Q: The target is an HTH arsR-type domain-containing protein from an unclassified Candidatus Saccharibacteria, a family best known for DNA-binding transcription regulators.
Target sequence: MTKPREQFIECLPIFNALGDQTRQAILFLINEEKGLNVLQIATKIGLSRPAVSHHLRVLQDAGIIDHRKVGRERIYYFSFEKALKKMSRLVHSVETSWQSPKTNPST
Starting binder, a 64-residue minibinder: SKKAEAMLGLIHVGYAVNQELKRNSGGDDNDDEIIDAIARLLAKPVRDLLDLLDDDDDDDDDDD

A model of the two together, with the target as the first chain:
Amino acid sequence: MTKPREQFIECLPIFNALGDQTRQAILFLINEEKGLNVLQIATKIGLSRPAVSHHLRVLQDAGIIDHRKVGRERIYYFSFEKALKKMSRLVHSVETSWQSPKTNPST
Amino acid sequence: SKKAEAMLGLIHVGYAVNQELKRNSGGDDNDDEIIDAIARLLAKPVRDLLDLLDDDDDDDDDDD
């Protein structure tokens, strides 16, 4: 029912996605290379393609990365704006909730 | 670049937030206190990155 709790729930996938060392390594690679496909990521990380695809899905569902088609390839890149908006809403809702309504005792 | 550094900072804070949530999963403390602490941790990195994205609408930002 409270706004901060609702905003926090919306951010949980973001925190979960960022709380894994493998997914952090994937993010560093995508940032360095300006986008990569699944095979390139799998080769560099040393994981199977299905395992990498799972990690990419977690990151994409959290709004941290996206993909586009370049020819026949899916290229994954940073798209952080959606996650950032959710985190900003959380911060704002908490700041608003602990600002008690103040009636100025002005005269 | 400044944006890449701000993103790394936010990623690091997100990792720390996740570790704290795991430690307090279904915990004894009030969820509101946990949510408040997390928001305080996020406030600066979120503001810094938003400021960079707001200025990032032109081409000058690519030169770093």
């Amino acid at each position: 029912m409270t706004k901060p709790r609702e905003q926090f729930i919306e951010c949980l996938p973001i925190f979960n996605a960022l709380g894994d060392q493998t997914r952090q390594a994937i993010l560093f690679l995508i940032n360095e290379e300006k986008g990569l496909n699944v095979l390139q990521i799998a080769t560099k990380i040393g994981l199977s393609r299905p395992a990498v695809s799972h990690h990419l899905r977690v990151l994409q569902d959290a709004g941290i990365i996206d993909h586009r088609k370049v020819g026949r390839e899916r290229i994954y890149y940073f798209s952080f704006e959606k996650a950032l908006k959710k985190m900003s809403r959380l911060v704002h809702s908490v700041e608003t909730s602990w600002q008690s309504p103040k009636t100025n005792p002005s005269t | 670049s400044k944006k890449a550094e701000a993103m790394l900072g936010l990623i690091h804070v997100g990792y720390a937030v996740n570790q704290e949530l795991k430690r307090n999963s279904g915990g004894d403390d009030n969820d509101d206190e946990i949510i408040d602490a997390i928001a305080r941790l996020l406030a600066k990195p979120v503001r810094d990155l938003l400021d960079l994205l707001d200025d990032d609408d032109d081409d000058d930002d690519d030169d770093d």
How does this design sit on the target?

A: It lays two helices on the target. In helix 1, M7 and L10 meet the target's strand region at F78 and F80, L8 meets F28, I11 lies on L18 and L27, and Y15, V17, N18 and L21 run along F8, F15, G19 and Q24. In helix 2, D31 forms a salt bridge with target R5, I35 and I38 cover F8 and F15, A39 touches V94, and L42, V46, L49 and L50 continue over F15, F80, L84, M87 and S88. Everything here, structures and binding effects alike, is computed; nothing has been measured.

Q: Take this design as the reference. The first candidate carries I35M/L49F, both in helix 2. I35 touches target P4, R5 and F8, and L49 touches F80 and L84. What happens?

A: The pair is predicted to weaken binding, so the reference stays. M35 and F49 keep the same target neighbors as the residues they replace. The one listed change is that L10, in helix 1, no longer reaches M87, which may be part of the cost but hardly explains it fully.

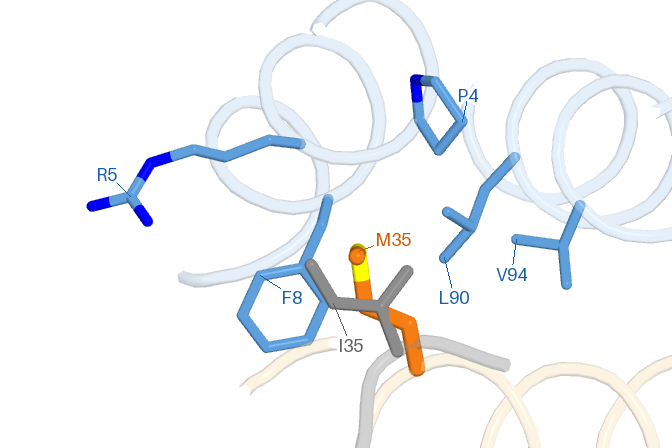
Close-up of I35M near target residues P4, R5, F8, L90 and V94, with the old side chain gray, the new one orange and the target's residues blue. Here and below, any dashes link polar atoms that lie close in one sampled model; the text goes by what most predictions agree on, which may be fewer bonds.

Q: Next is L10I/V17T/D31E/L49P. In helix 1, L10 rests on F80 and M87, and V17 on F15. In helix 2, D31 pairs with R5, and L49 covers F80 and L84.

A: There is a large predicted loss, and none of the four is kept. The model finds no placement it can trust, so there are no new contacts to read. Proline tends to disturb a helix, which makes L49P a plausible culprit, but the other three mutations are not cleared.

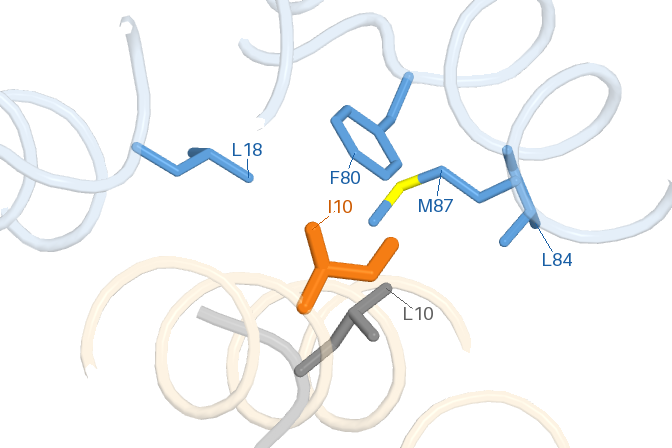
Close-up of L10I near target residues L18, F80, L84 and M87.

Q: What about I11T/D32W/L42Y/V46I? I11 sits on L18 and L27 from helix 1. In helix 2, D32 only grazes R5, L42 covers F15 and M87, and V46 covers L84 and S88.

A: The predicted effect is negative, and the reference is unchanged. The binder shifts on the target. T11 now meets Q24 instead of the two leucines, Y42 holds no steady contact, W32 lies against R5, and I46 moves to M87 and V91. The likely reason is lost greasy contact at positions 11 and 42, though the mutations are not separated.

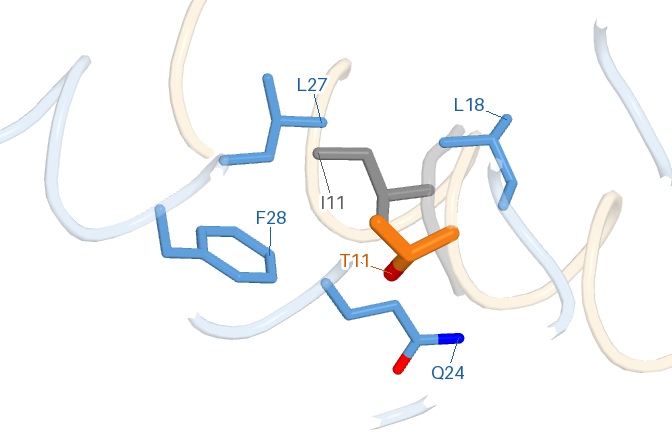
Close-up of I11T near target residues L18, Q24, L27 and F28.

Q: Now M7F/Y15H/N18D/I35L. In helix 1, M7 touches F78, Y15 touches G19 and Q24, and N18 touches F15 and G19. In helix 2, I35 touches P4, R5 and F8.

A: This candidate is predicted to diminish binding and is set aside. F7 does gain L27 and F28 while keeping F78. Against that, H15 merely brushes L18 and Q24, D18 loses F15, and L35 loses R5. The smaller ring at 15 and the charge at 18 may cost more than F7 brings, but that is an inference from a mixed set.

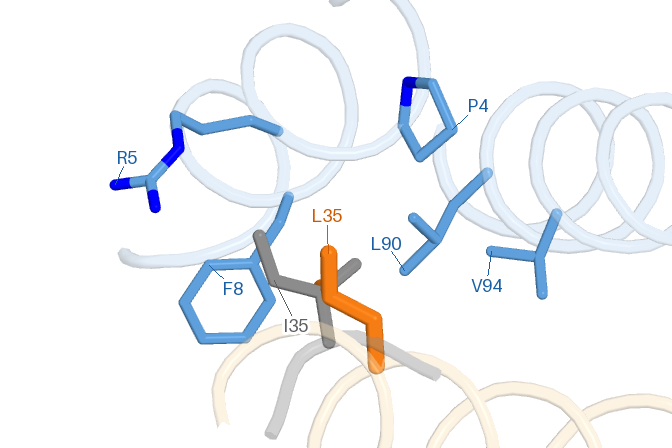
Close-up of I35L near target residues P4, R5, F8, L90 and V94.

Q: The next candidate is A4S/L8M/N18Q/D31L. A4 only skims N31, L8 sits on F28, and N18 sits on F15 and G19, all from helix 1. D31 opens helix 2 with its salt bridge to R5.

A: The set is predicted to strengthen binding, so all four mutations are carried forward into a new reference. M8 adds N31 to F28, Q18 adds N16, and S4 still only skims N31. L31 gives up the salt bridge but lies over both R5 and F8. Longer side chains at 8 and 18 and a greasy one at 31 probably give broader contact, with no way to rank them.

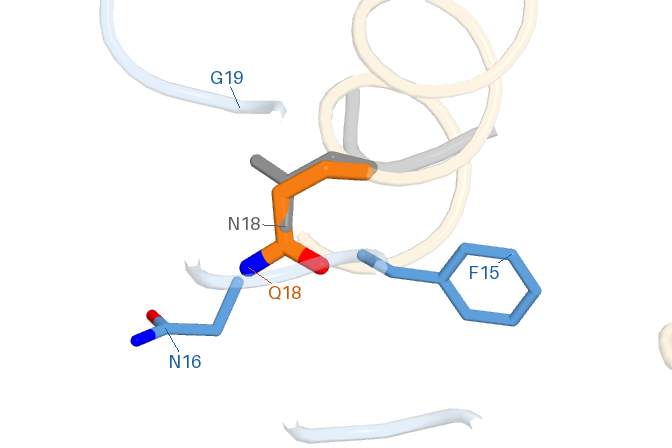
Close-up of N18Q near target residues F15, N16 and G19.

Q: On that reference, consider L21Q/D32P/R47E/L49V. L21, in helix 1, covers F8 and F15. In helix 2, D32 now has a salt bridge with R5, R47 has one with E95, and L49 covers F80 and L84.

A: Binding is predicted to weaken greatly, and the reference holds. Q21 keeps F8 but not F15, V49 keeps L84 but not F80, and both salt bridges vanish. R47E also places a negative charge where the partner, E95, is negative. Lost charge pairs and lost greasy contact both fit the result.

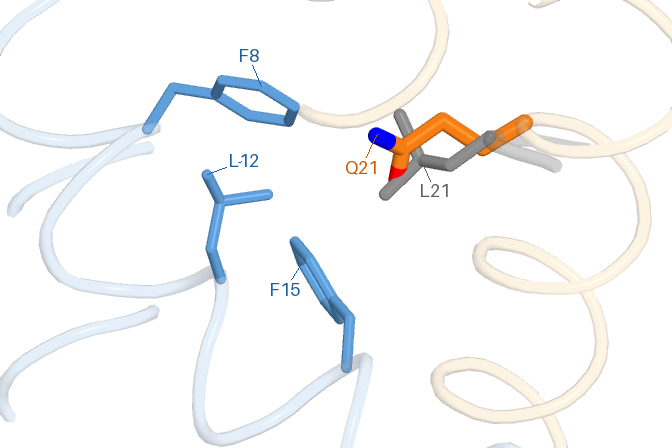
Close-up of L21Q near target residues F8, L12 and F15.

Q: Then S4V/Y15N/I38F/L42R. S4 grazes N31, and Y15 nestles among L18, G19, D20, Q21 and Q24, both from helix 1. In helix 2, I38 covers F8 and F15, and L42 covers F15.

A: The candidate is predicted to destabilize the complex severely, and nothing is adopted. The pose shifts. N15 keeps only a hydrogen bond to Q24, R42 finds no steady partner, F38 swaps F8 for L90 and V91, and V4 just grazes F28 and N31. Replacing a large aromatic with a small polar residue at 15, and a greasy residue with a charged one at 42, is the likeliest trouble.

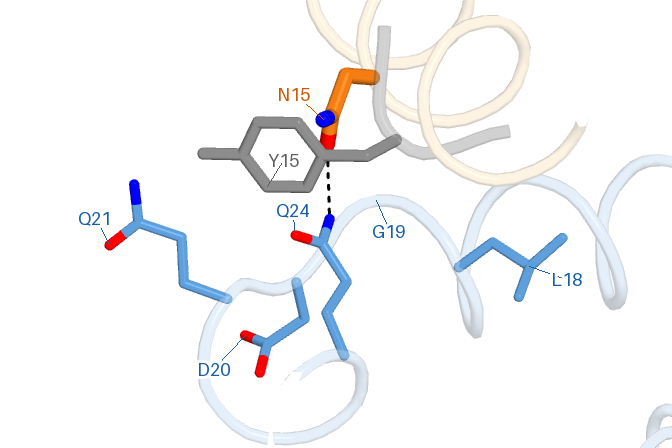
Close-up of Y15N near target residues L18, G19, D20, Q21 and Q24.

Q: A lighter change is I11V/D36E. I11, in helix 1, touches L18, L27, F78 and F80, and its backbone hydrogen-bonds to Q24. D36, in helix 2, lies on W98 and hydrogen-bonds to it.

A: No real change in binding is predicted, so the reference is kept. V11 retains every one of those contacts, including the backbone bond. E36 loses the hydrogen bond but still lies on W98 and adds V94. Similar chemistry at both sites probably explains the flat result.

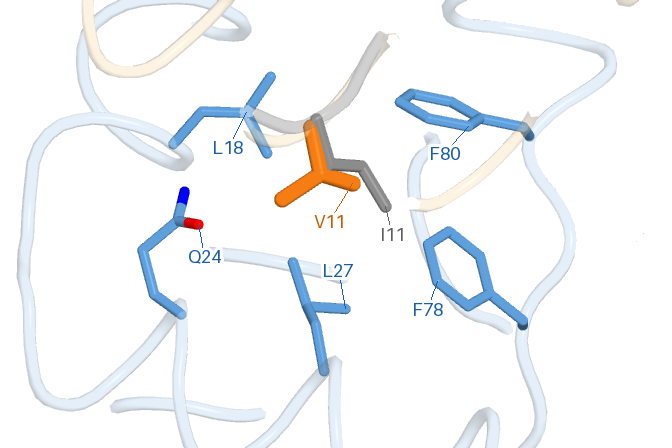
Close-up of I11V near target residues L18, Q24, L27, F78 and F80.

Q: Three neighbors in helix 1 and one residue in helix 2 change in L10H/I11L/H12L/R47V. L10 rests on F80 and M87, I11 has the contacts just described, H12 barely meets Q24, and R47 pairs with E95.

A: A large predicted loss follows, and the reference stands. The model again reaches no dependable placement, so the contacts cannot show which mutation is at fault. Position 10 gives up a greasy side chain and position 47 a charged one, and either could matter.

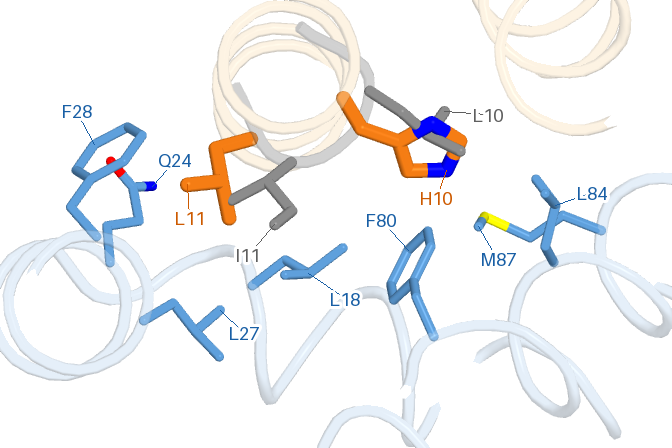
Close-up of L10H and I11L near target residues L18, Q24, L27, F28, F80, L84 and M87.

Q: What does S4A/Q18N/L21I/D61E do? In helix 1, S4 skims N31, Q18 touches F15, N16 and G19, and L21 covers F8 and F15. D61 lies in the tail and touches nothing steadily.

A: Predicted binding is essentially level, and the reference is retained. I21 covers the same two phenylalanines. The N18 side chain hydrogen-bonds to the backbone of F15 and also to N16. A4 and E61 behave as their predecessors do. Like has mostly replaced like, which fits the result.

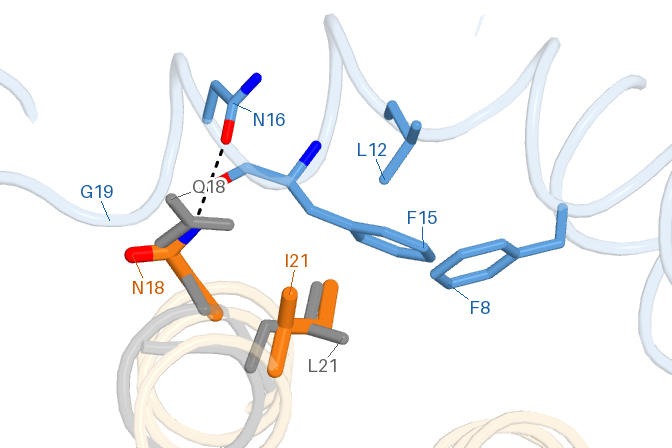
Close-up of Q18N and L21I near target residues F8, L12, F15, N16 and G19.

Q: Now L21Y/L42I. L21 covers F8 and F15 from helix 1, and L42 covers F15 from helix 2.

A: A predicted loss, so neither is taken up. I42 actually reaches further, to M87 and V91 as well as F15. Y21 keeps F8 but drops F15, and I11 loses both L18 and its backbone bond to Q24. The bulkier, more polar tyrosine may be the poorer fit, though the pair is never split.

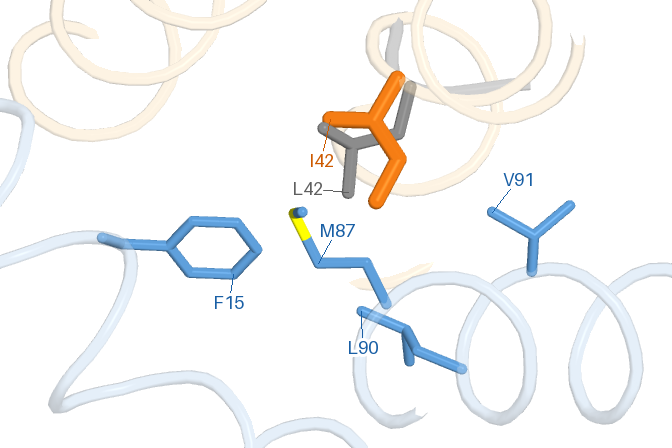
Close-up of L42I near target residues F15, M87, L90 and V91.

Q: Consider V17K/I38A. V17, in helix 1, rests on F15; I38, in helix 2, covers F8 and F15.

A: Binding is predicted to drop sharply, leaving the reference in place. K17 still lies on F15, while A38 only grazes F8 and loses F15. Alanine is probably too small to fill the space, although the charge at 17 could also contribute.

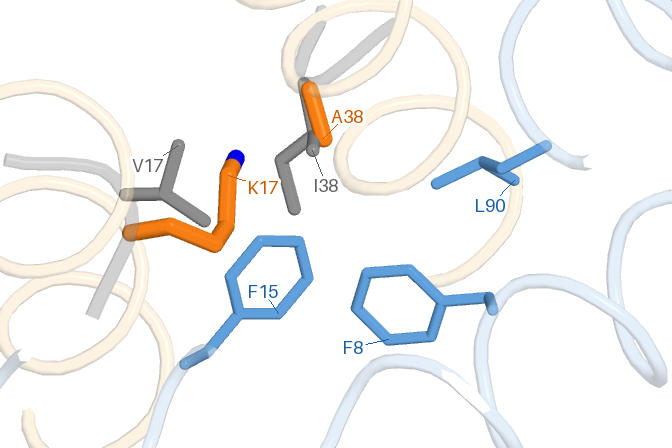
Close-up of V17K and I38A near target residues F8, F15 and L90.

Q: Two helix 2 mutations come next, D36A/L42F. D36 lies on W98 with a hydrogen bond, and L42 covers F15.

A: The predicted effect is strongly negative, and the reference does not move. A36 still touches W98 but cannot keep the hydrogen bond. F42 holds F15 and adds M87, yet L21 loses F15 and Y15 loses D20. These contacts do not account for so large a drop.

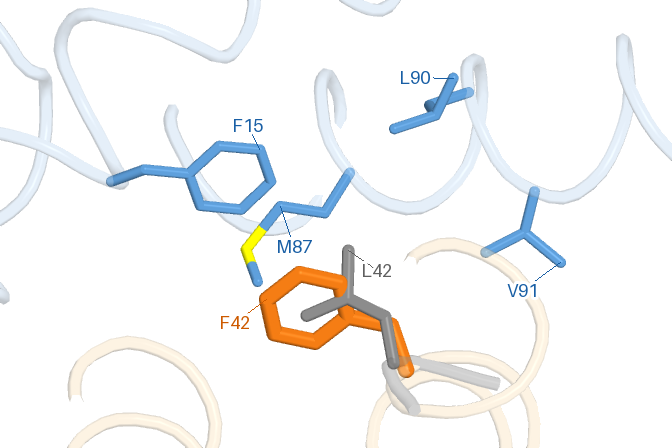
Close-up of L42F near target residues F15, M87, L90 and V91.

Q: How about M7L/D36R? M7, in helix 1, sits on F78 and F80, and D36 again meets W98.

A: This pair is predicted to boost binding, and both mutations join the reference. L7 touches L27, F28, N31 and F78. The R36 side chain hydrogen-bonds to the backbone of W98 and lies on that residue. Nearby, K3 gains a hydrogen bond to the backbone of F78, while L10 loses F80 and I11 loses L18. Broader greasy contact at 7 is a fair guess at the cause, with R36 possibly sharing in it.

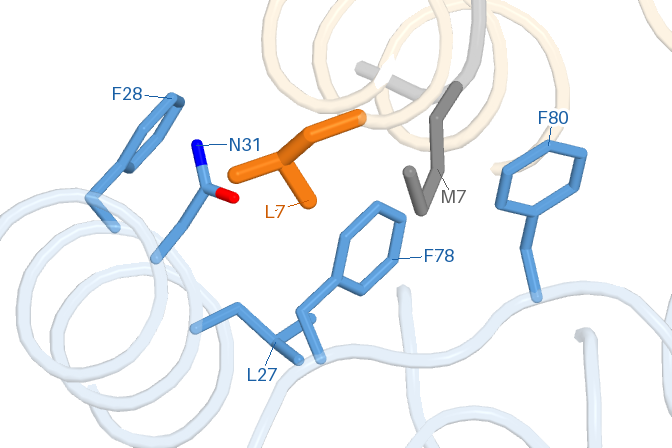
Close-up of M7L near target residues L27, F28, N31, F78 and F80.

Q: With that reference, try I11V/L50Y. I11 now touches Q24 and F28, and L50, in helix 2, touches L84.

A: The candidate is predicted to weaken binding and is dropped. V11 keeps both contacts, and Y50 keeps L84 and adds S88. Elsewhere, K3 loses its bond to F78, A6 loses F80 and L10 loses L18. Those losses fit the result, but the contacts do not show which mutation causes them.

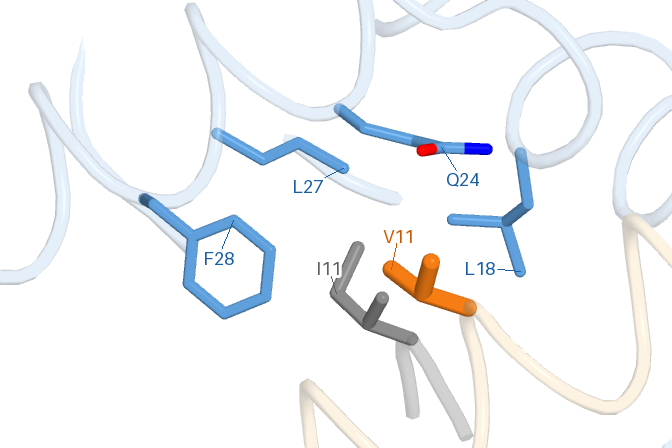
Close-up of I11V near target residues L18, Q24, L27 and F28.

Q: Next, K3I/V46F. K3, in helix 1, lies on F78 and hydrogen-bonds to its backbone. V46, in helix 2, covers L84, M87 and S88.

A: A heavy predicted loss, and the reference survives. I3 has no hydrogen bond and only grazes N31 and F78. F46 keeps L84 and S88 and gains V91, but gives up M87. Losing the polar bond at 3 is one likely cost; the bulk of phenylalanine at 46 may be another.

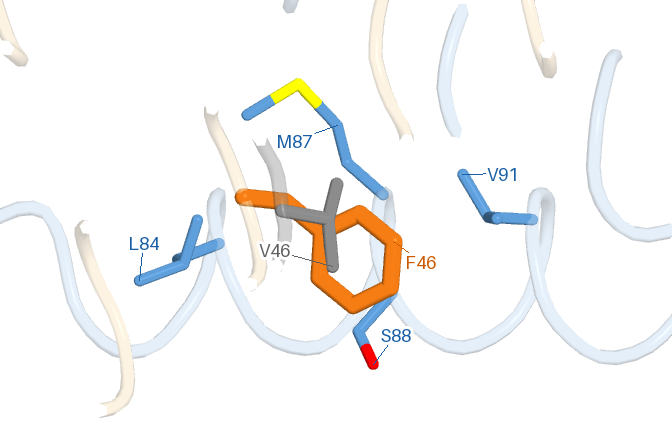
Close-up of V46F near target residues L84, M87, S88 and V91.

Q: And S4E/L7S/V13L/L49K? In helix 1, S4 hydrogen-bonds to N31, L7 touches L27, F28, N31 and F78, and V13 barely meets M87. In helix 2, L49 covers F80 and L84.

A: The complex is predicted to be much less stable, so the reference remains. E4 does form a salt bridge with K34. But S7 keeps only F78 and a hydrogen bond to N31, K49 loses F80, and L13 has no steady contact. Polar residues at two greasy sites probably outweigh the new charge pair.

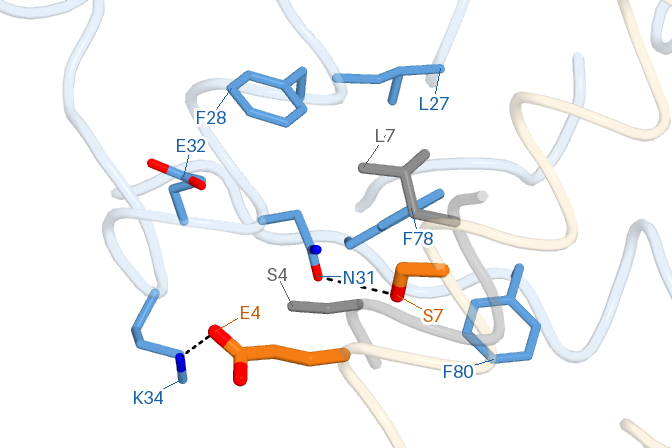
Close-up of S4E and L7S near target residues L27, F28, N31, E32, K34, F78 and F80.

Q: Now G9V/V46I. G9, in helix 1, makes no steady target contact, and V46 covers L84, M87 and S88.

A: The predicted effect is positive, and both mutations enter the reference. I46 keeps L84 and M87 and trades S88 for V91, which A39 also reaches. V9 still touches nothing steadily, so its share cannot be read from the contacts. Greasier contact around 46 is the more visible explanation.

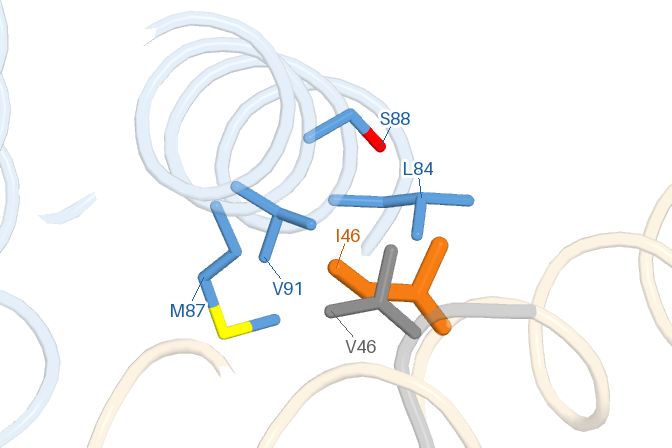
Close-up of V46I near target residues L84, M87, S88 and V91.

Q: Which design is the overall best, and how does it compare with the start?

A: It is the reference as it now stands, with A4S, M7L, L8M, G9V, N18Q, D31L, D36R and V46I. It is predicted to bind far better than the starting design, with a confidently modelled interface.
Final sequence: SKKSEALMVLIHVGYAVQQELKRNSGGDDNLDEIIRAIARLLAKPIRDLLDLLDDDDDDDDDDD

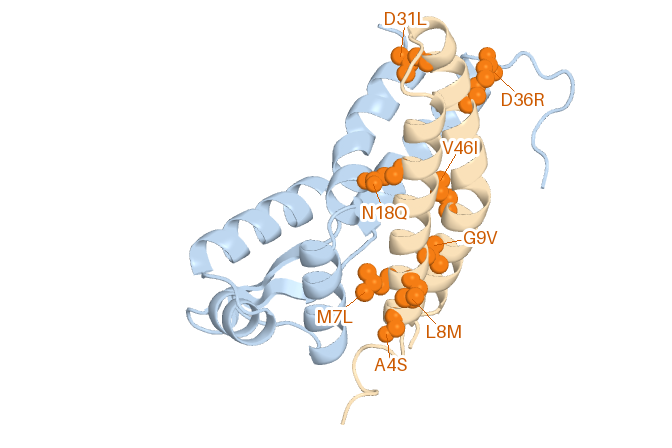
The whole final complex, target pale blue and binder pale orange, with the side chains that differ from the start as orange spheres.

Q: So what does this target want from a binder?

A: The predictions favor two helices with greasy faces. In helix 2, I35, I38, L42, I46 and L49 cover a surface built from the target's F8, F15, F80, L84, M87 and V91. Every replacement tried at 35, 38, 42 and 49 sits in a losing candidate, so keeping those residues is the safer course, though none was tested alone. Position 46 is less settled: isoleucine appears in both a losing and a winning set, and phenylalanine in a losing one.

In helix 1, leucine at 7 is favored over serine for reaching L27, F28 and F78, and L10 is best left alone. Position 11 accepts valine in one level pairing, whereas threonine appears in a loss. Position 21 tolerates isoleucine, but glutamine and tyrosine both come with losses. Near F15 and N16, position 18 suits an uncharged amide, glutamine or asparagine, while aspartate appears in a loss.

At the edges, polar groups have a place: K3 at the backbone of F78, D32 with R5, and R36 at the backbone of W98. What to avoid is charge or small polar groups on the greasy face, and proline within helix 2. Because nearly all of these mutations came in company, each lesson is a computed tendency rather than a proven rule.